A nanobody against the Death on curing protein

Near the end of the Death on curing protein from Bacillales sits a tyrosine, its ring able to pack against a binder and its hydroxyl able to form a hydrogen bond. It lies at one edge of the site we will follow, a largely hydrophobic, helical surface.

The target sequence, possibly one domain of the protein: MDQRLVDIYVNWQVRLDEDEWYFAKAFEAITNGLSAEEAFNYIPNAVRMILLLQDDFLIWNTLYFLIRLYSIIR

The starting nanobody, numbered sequentially along its chain: QVQLQESGGGLVQAGGSLRLSCAASGSLSSLFFVGWYRQAPGKQRELVAVIVLLVEAAADSVKGRFTISRDNAKNTVYLQMDSLRPEDTAVYYCNAVDYDDEFQLYWGQGTQVTVSS

A model of the two together, with the target as the first chain:
């Protein structure tokens, strides 16, 4: 599991309270500069995270991240 | 709109197998995310398996026993459940998120799985 992704969810409630764009900015920091191959190889990390989170709000935010990865791959 | 209908539940002995089906009224090819959830009485709903962008995975609690798959020709997503245990007893639901510009969430009505000891 890529630690950059895991770290997004550490203290996320506090971080989101401080910046309503927290998740968008955090996910963009990972996706900026990824090649299509790198984005494709990142998908399993995001899928594993969804299964660990078990929280509908966090799952929805992670689906947004997956949409960004998919847009890079296409 | 997509409608989802689960089937294949029933009563089974511990150690047995079942295959659940989630039939979609719309095209599966537009579905970005498909998940299988379960909920036992008095417990929180648990996500047990997912398909996202062709990646299939199962939660640690059922890893190695449950396998999710899709058949686009039959417009159906499956949950193969092997080595069933009494703690797998629950109502199983599928849900899906459509890839279109709204990413709308759809749920099925659920199918009961009962595993006897």
């Amino acid at each position: 599991m890529d630690q950059r992704l895991v770290d997004i969810y550490v203290n996320w409630q506090v971080r989101l309270d401080e910046d309503e764009w927290y998740f968008a900015k955090a996910f963009e920091a990972i996706t900026n500069g990824l090649s299509a191959e790198e984005a494709f190889n990142y998908i399993p990390n995001a899928v594993r995270m969804i299964l660990l989170l078990q929280d509908d709000f966090l799952i929805w935010n992670t689906l947004y991240f997956l949409i960004r990865l998919y847009s890079i791959i296409r | 709109q997509v409608q989802l209908q689960e089937s294949g539940g029933g009563l089974v002995q511990a150690g047995g197998s079942l295959r659940l089906s989630c039939a979609a009224s719309g095209s599966l090819s537009s579905l970005f995310f498909v998940g299988w959830y379960r909920q036992a009485p008095g417990k929180q709903r648990e996500l047990v398996a997912v398909i996202v962008l062709l990646v299939e995975a199962a939660a640690d609690s059922v890893k190695g026993r449950f396998t999710i798959s899709r058949d686009n020709a039959k417009n159906t997503v499956y949950l193969q459940m092997d080595s069933l245990r009494p703690e797998d007893t629950a109502v199983y639901y599928c849900n899906a998120v459509d890839y279109d510009d709204e990413f709308q969430l759809y749920w099925g009505q659920g199918t009961q799985v009962t595993v006897s000891s």

Nothing was measured at the bench, so every structure and outcome here was computed.

That tyrosine is the target's Y70, and at the start it met the nanobody's L53 and Y99. In CDR1, F32 and F33 leaned on target L63. In CDR2, V50, V52 and V55 together covered target I43, V47, L51 and L66, while CDR3 placed F103 on target I67 and L105 on target W60. Each mutant was made from the working design, the best nanobody so far, and compared with it.

Mutant 1. Y99F with F103L, both in CDR3, was predicted to leave the complex about as stable as before. F99 still rested on target Y70 without the hydroxyl, and L103 kept target I67 while adding W60 and Y64. The extra contacts brought no net gain, and the starting design stayed.

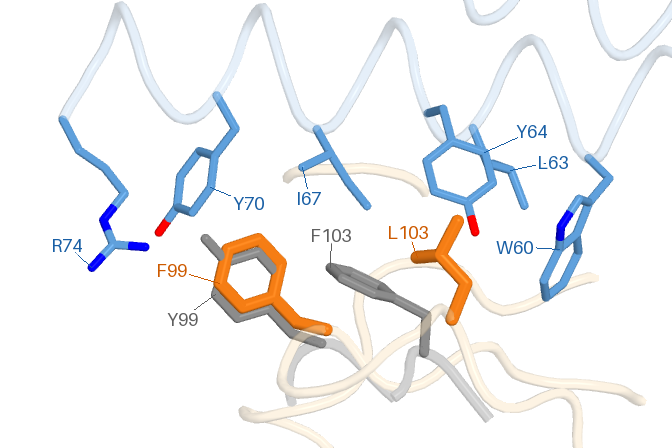
Y99F and F103L beside target W60, Y64, I67 and Y70, with old side chains gray, new ones orange and target residues blue. These views use one predicted model apiece and draw its polar contacts as dashes; a bond that most other predictions lack is treated as absent in the text.

Mutant 2. Together, F32Y and Y99S were predicted to destabilize the complex. Y32 held target I67 but let go of L63 and L66, and the short S99 no longer reached target Y70. Either loss of packing could have been responsible.

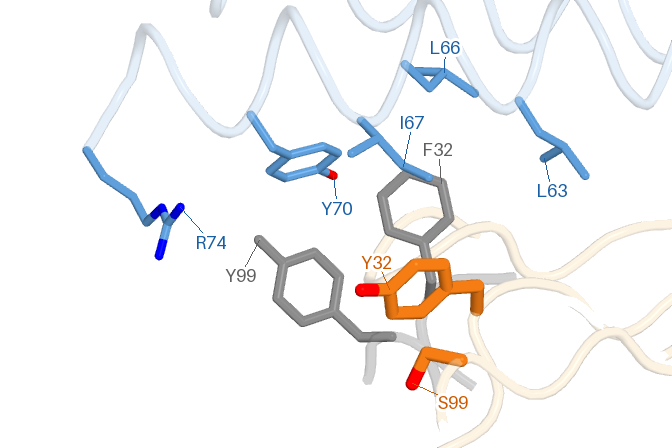
F32Y and Y99S near target L63, L66, I67 and Y70.

Mutant 3. The pair E56T and Y99D was predicted to stabilize the complex. Position 56, in CDR2, had no lasting target contact in either form. D99 still lay against target Y70, now hydrogen-bonded to it, and gained a backbone hydrogen bond with target R74. An acid suits a tyrosine hydroxyl and a nearby arginine, making Y99D the likelier cause, though neither mutation was tested alone. Both entered the working design.

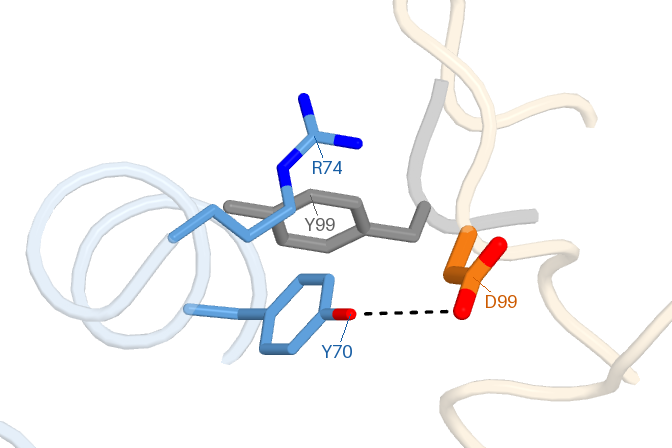
Y99D beside target Y70 and R74, with the old binder laid onto the new pose.

Mutant 4. A58F with D99Q was predicted to destabilize the complex. Position 58, in CDR2, only grazed target L51 at either size. Q99 preserved the hydrogen bond to target Y70 but lost the backbone bond with R74. The missing negative charge may have mattered, although the added ring could share the blame.

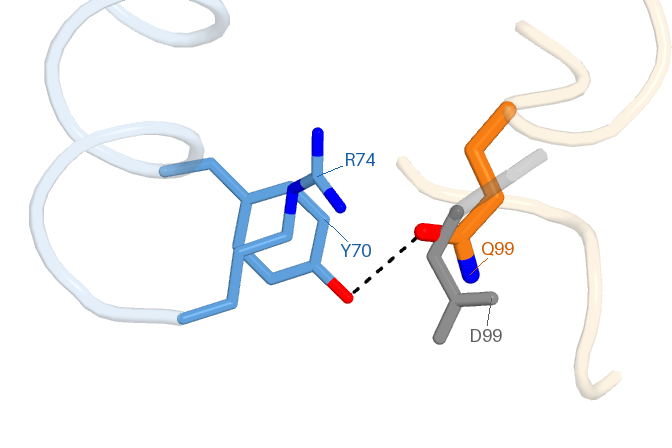
D99Q beside target Y70 and R74.

Mutant 5. For V55T, the prediction was essentially no change in stability. Valine had touched target I43, P44 and V47, whereas the similarly shaped threonine kept only V47. The position apparently tolerated some polarity, but the working design retained valine.

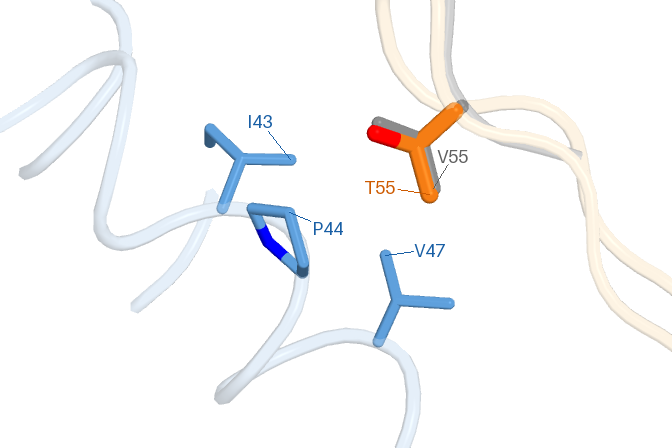
V55T against target I43, P44 and V47.

Mutant 6. V52W was predicted to destabilize the complex severely. V52 had nestled among target I43, V47 and L66, and with tryptophan no reliable binding pose emerged. The indole was probably too large for that space.

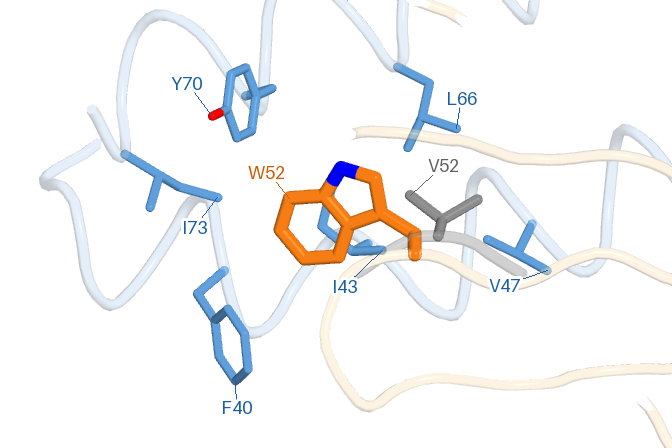
V52W among target I43, V47, L66 and Y70.

Mutant 7. Combining V52L with F103W was also predicted to destabilize the complex greatly. Both mutations enlarged well-packed residues, F103 having lain against target I67, Y70 and R74. Crowding was plausible, but the pose was too uncertain to show where.

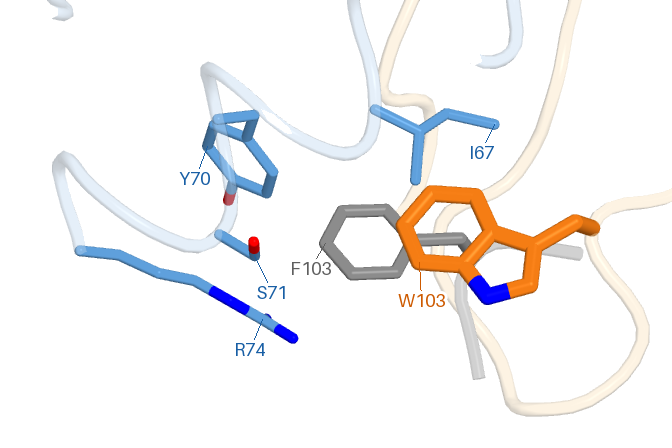
F103W near target I67, Y70, S71 and R74.

Mutant 8. On its own, F32Y was predicted to destabilize the complex sharply. The phenylalanine had packed against target L66, I67 and Y70; the tyrosine kept only I67, and the nanobody shifted, bringing its K63 near the like-charged target R48. This hydrophobic patch seemed to have no place for a hydroxyl.

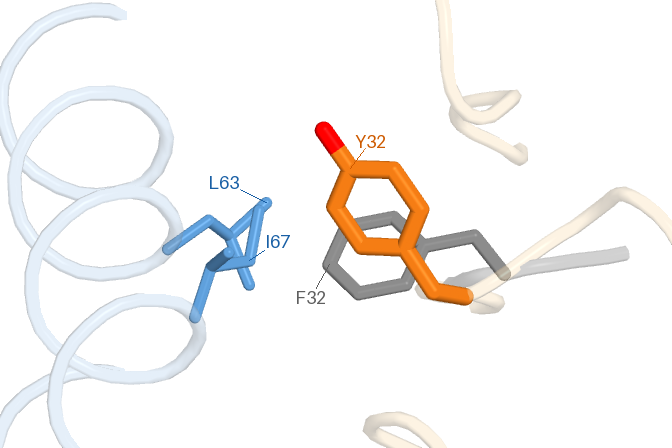
F32Y near target L63 and I67, with the old binder laid onto the new pose.

Mutant 9. L53V left the predicted stability nearly unchanged. Leucine had spanned target F40 and Y70, while the shorter valine reached only Y70. A smaller branched hydrocarbon evidently sufficed, though leucine stayed in the working design.

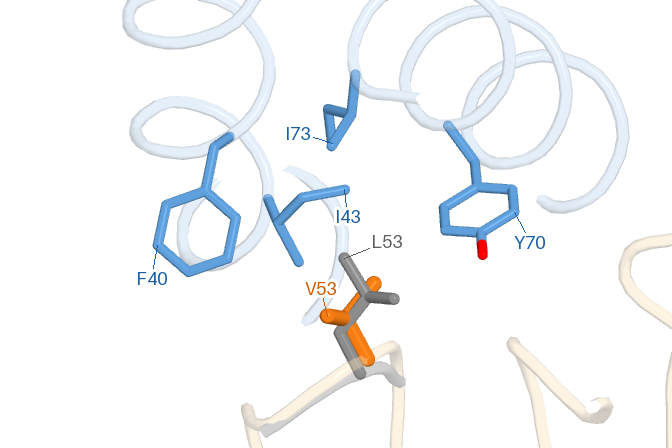
L53V beside target F40 and Y70.

Mutant 10. V97L, in CDR3, was predicted neither to stabilize nor to destabilize the complex appreciably. The longer side chain traded target L63 for I67, while the nanobody's D100, D101 and F103 lost contacts with target R74. The contacts did not explain why this cost so little, and the mutation was not kept.

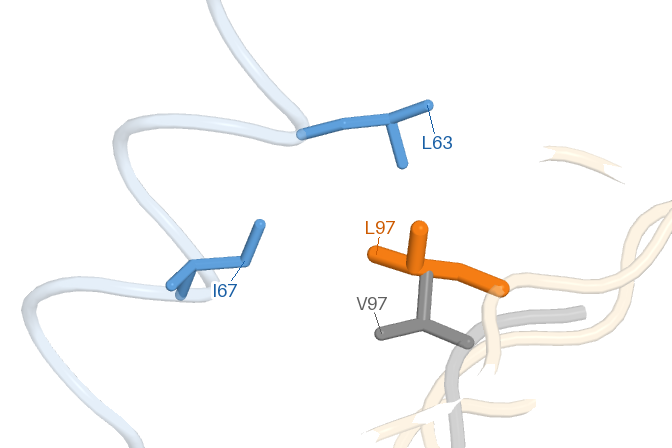
V97L beside target L63 and I67.

Mutant 11. F103L alone was predicted to destabilize the complex. Leucine again met target W60, Y64 and I67, but this time it gave up Y70 and R74, which F103 had not packed against in the starting design. That may be why the same mutation passed without net cost in mutant 1, although Y99F accompanied it there.

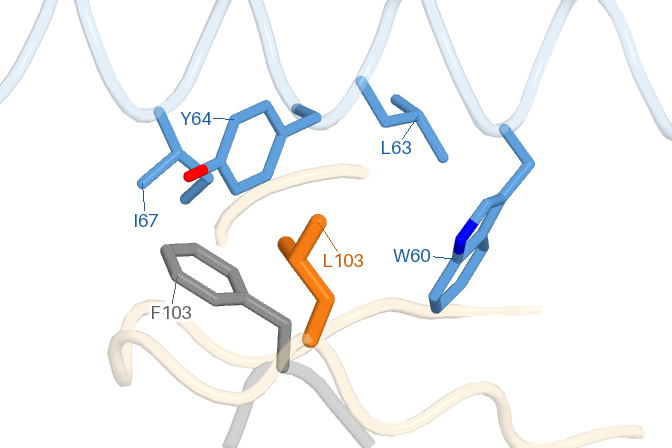
F103L near target W60, Y64 and I67, with the old binder laid onto the new pose.

Mutant 12. D100N together with F103L was likewise predicted to destabilize the complex. N100 lost the backbone hydrogen bond that D100 had made with target R74, and L103 behaved as before. Since F103L was already unfavorable by itself, little could be concluded about D100N.

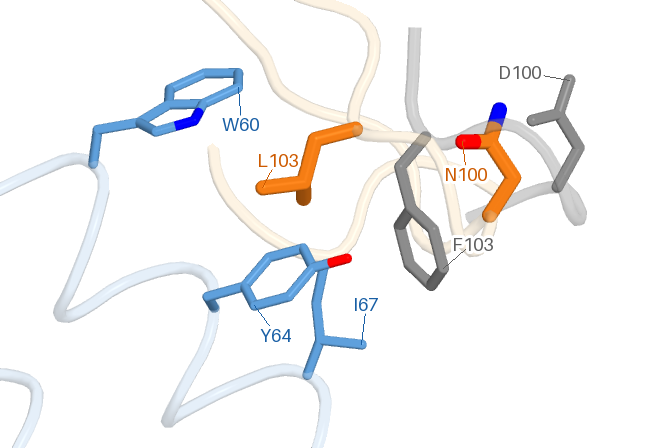
F103L and D100N with target W60, Y64 and I67, the old binder laid onto the new pose.

Mutant 13. L53Q was predicted to destabilize the complex strongly. Glutamine stayed on target Y70 and lost F40, just as valine had done harmlessly. The difference was probably the polar amide, poorly suited to these aromatic surroundings.

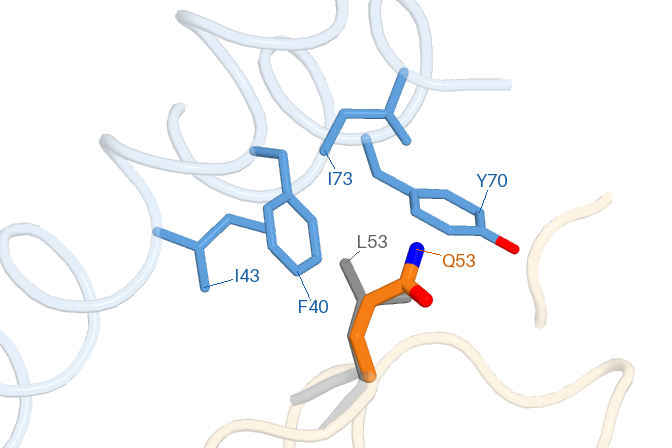
L53Q beside target F40 and Y70.

Mutant 14. With V50D, the predicted destabilization was severe. V50 had rested on target L51, and the mutant yielded no trustworthy pose. Burying a carboxylate against leucine would mean shedding its water with nothing to pair the charge.

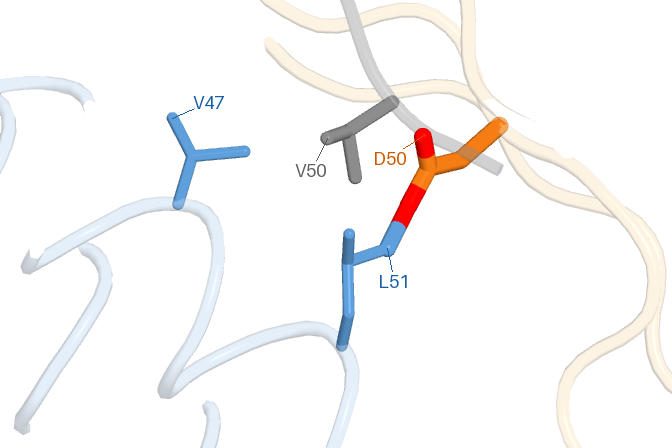
V50D near target V47 and L51.

Mutant 15. V50I with A58W was predicted to destabilize the complex heavily. I50 packed against target V47 instead of L51, W58 merely brushed target L51, and the framework residue L47 lost target I59. These modest changes hardly accounted for so large an effect, and neither mutation could be singled out.

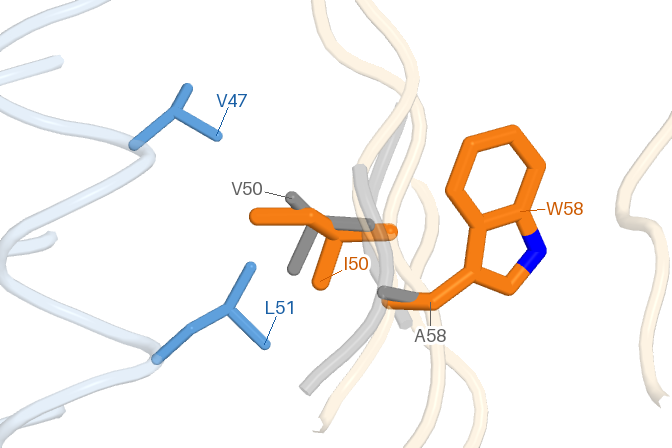
V50I and A58W near target V47 and L51.

Mutant 16. A57G, in CDR2, was predicted to stabilize the complex. Alanine and glycine both only skimmed target V47 and L51, but the nanobody's V50 gained target V47 and I50, while its L47 lost target I59. Removing the methyl group may have let this stretch settle more closely. A57G joined the working design.

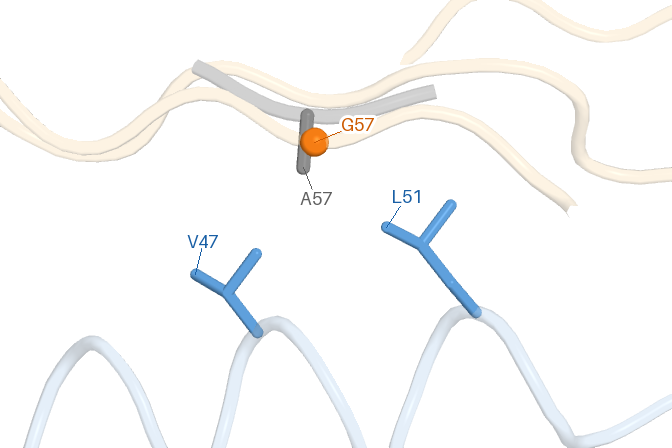
A57G near target V47 and L51.

Mutant 17. L53G was predicted to destabilize the complex. Without a side chain, the position lost both target F40 and Y70. The penalty was milder than glutamine's had been in the earlier background, suggesting that a gap cost less here than a polar group.

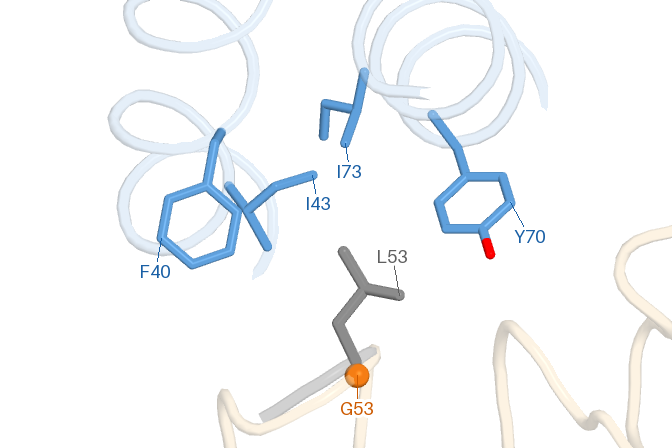
L53G near target F40 and Y70.

Mutant 18. The combination of V55M and F103W was predicted to destabilize the complex greatly. M55 kept target P44 and V47 but lost I43, and W103 added target S71 to the phenylalanine's partners. Meanwhile V50 lost its newly gained contacts. Extra bulk at either position may have spoiled the fit.

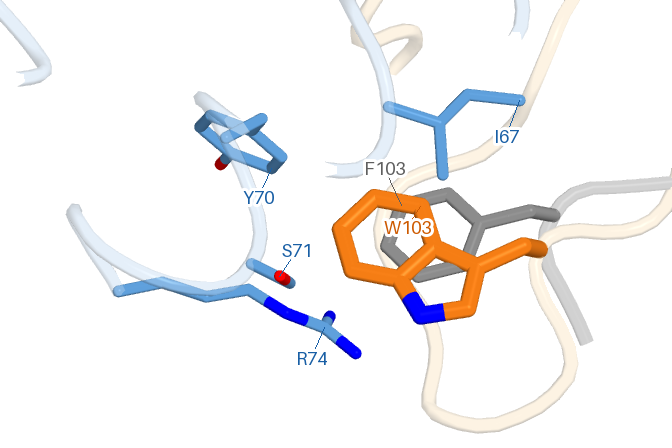
F103W against target I67, Y70, S71 and R74.

Mutant 19. L53W was predicted to destabilize the complex by a wide margin. Tryptophan kept target F40 and Y70 and added I73, but D99 lost the salt bridge it had by then formed with target R74, and V50 lost target I50. The large ring seemingly won its contact at the expense of others.

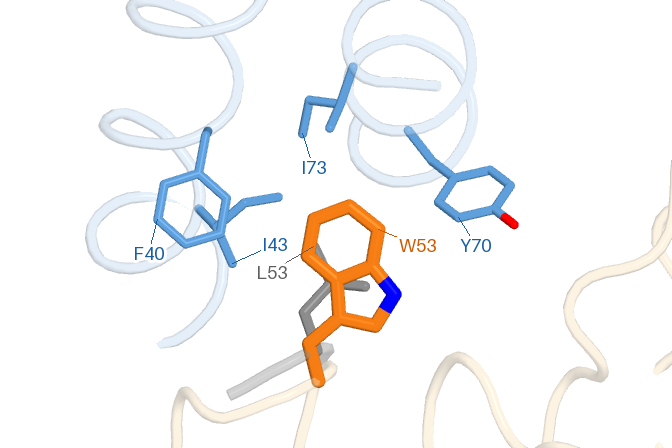
L53W among target F40, Y70 and I73.

The best design overall was mutant 16, carrying E56T, A57G and Y99D. Its modelled interface was confident, and it was predicted to form a far more stable complex than the starting nanobody.

Its sequence: QVQLQESGGGLVQAGGSLRLSCAASGSLSSLFFVGWYRQAPGKQRELVAVIVLLVTGAADSVKGRFTISRDNAKNTVYLQMDSLRPEDTAVYYCNAVDDDDEFQLYWGQGTQVTVSS

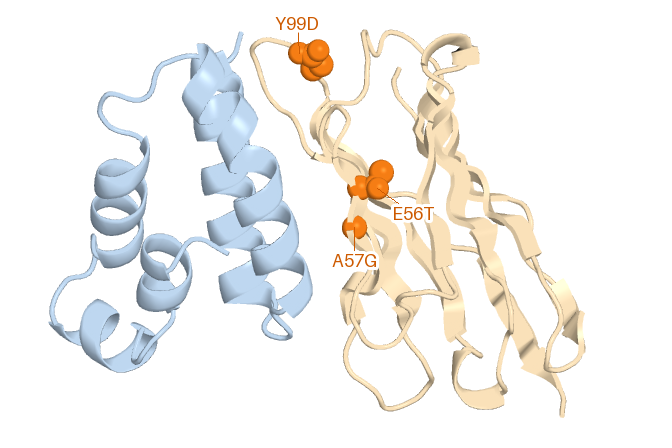
The whole final complex, with the target pale blue, the binder pale orange and side chains that differ from the start as orange spheres.

So what did this target want from a binder? The predictions favored a close hydrophobic fit with a charged edge. On the nanobody, that meant phenylalanines at 32 and 103 against target I67 and Y70, valines at 50 and 52 over the patch around target V47, and leucine or valine at 53 on target Y70. Position 55 accepted valine or threonine, 97 accepted valine or leucine, and 57 did better as glycine than as alanine. The nanobody's F33, L47, L105 and W107 added packing but were never varied. At the edge, the favored design had D99 hydrogen-bonded to target Y70, with both D99 and D101 forming salt bridges to target R74.

The predictions argued against a hydroxyl at 32, a charge at 50, an amide or glycine at 53, leucine at 103 in the improved background, and tryptophan at 52 or 53. Large aromatics at 58 and tryptophan at 103 also appeared only in poorer designs, though always alongside another mutation.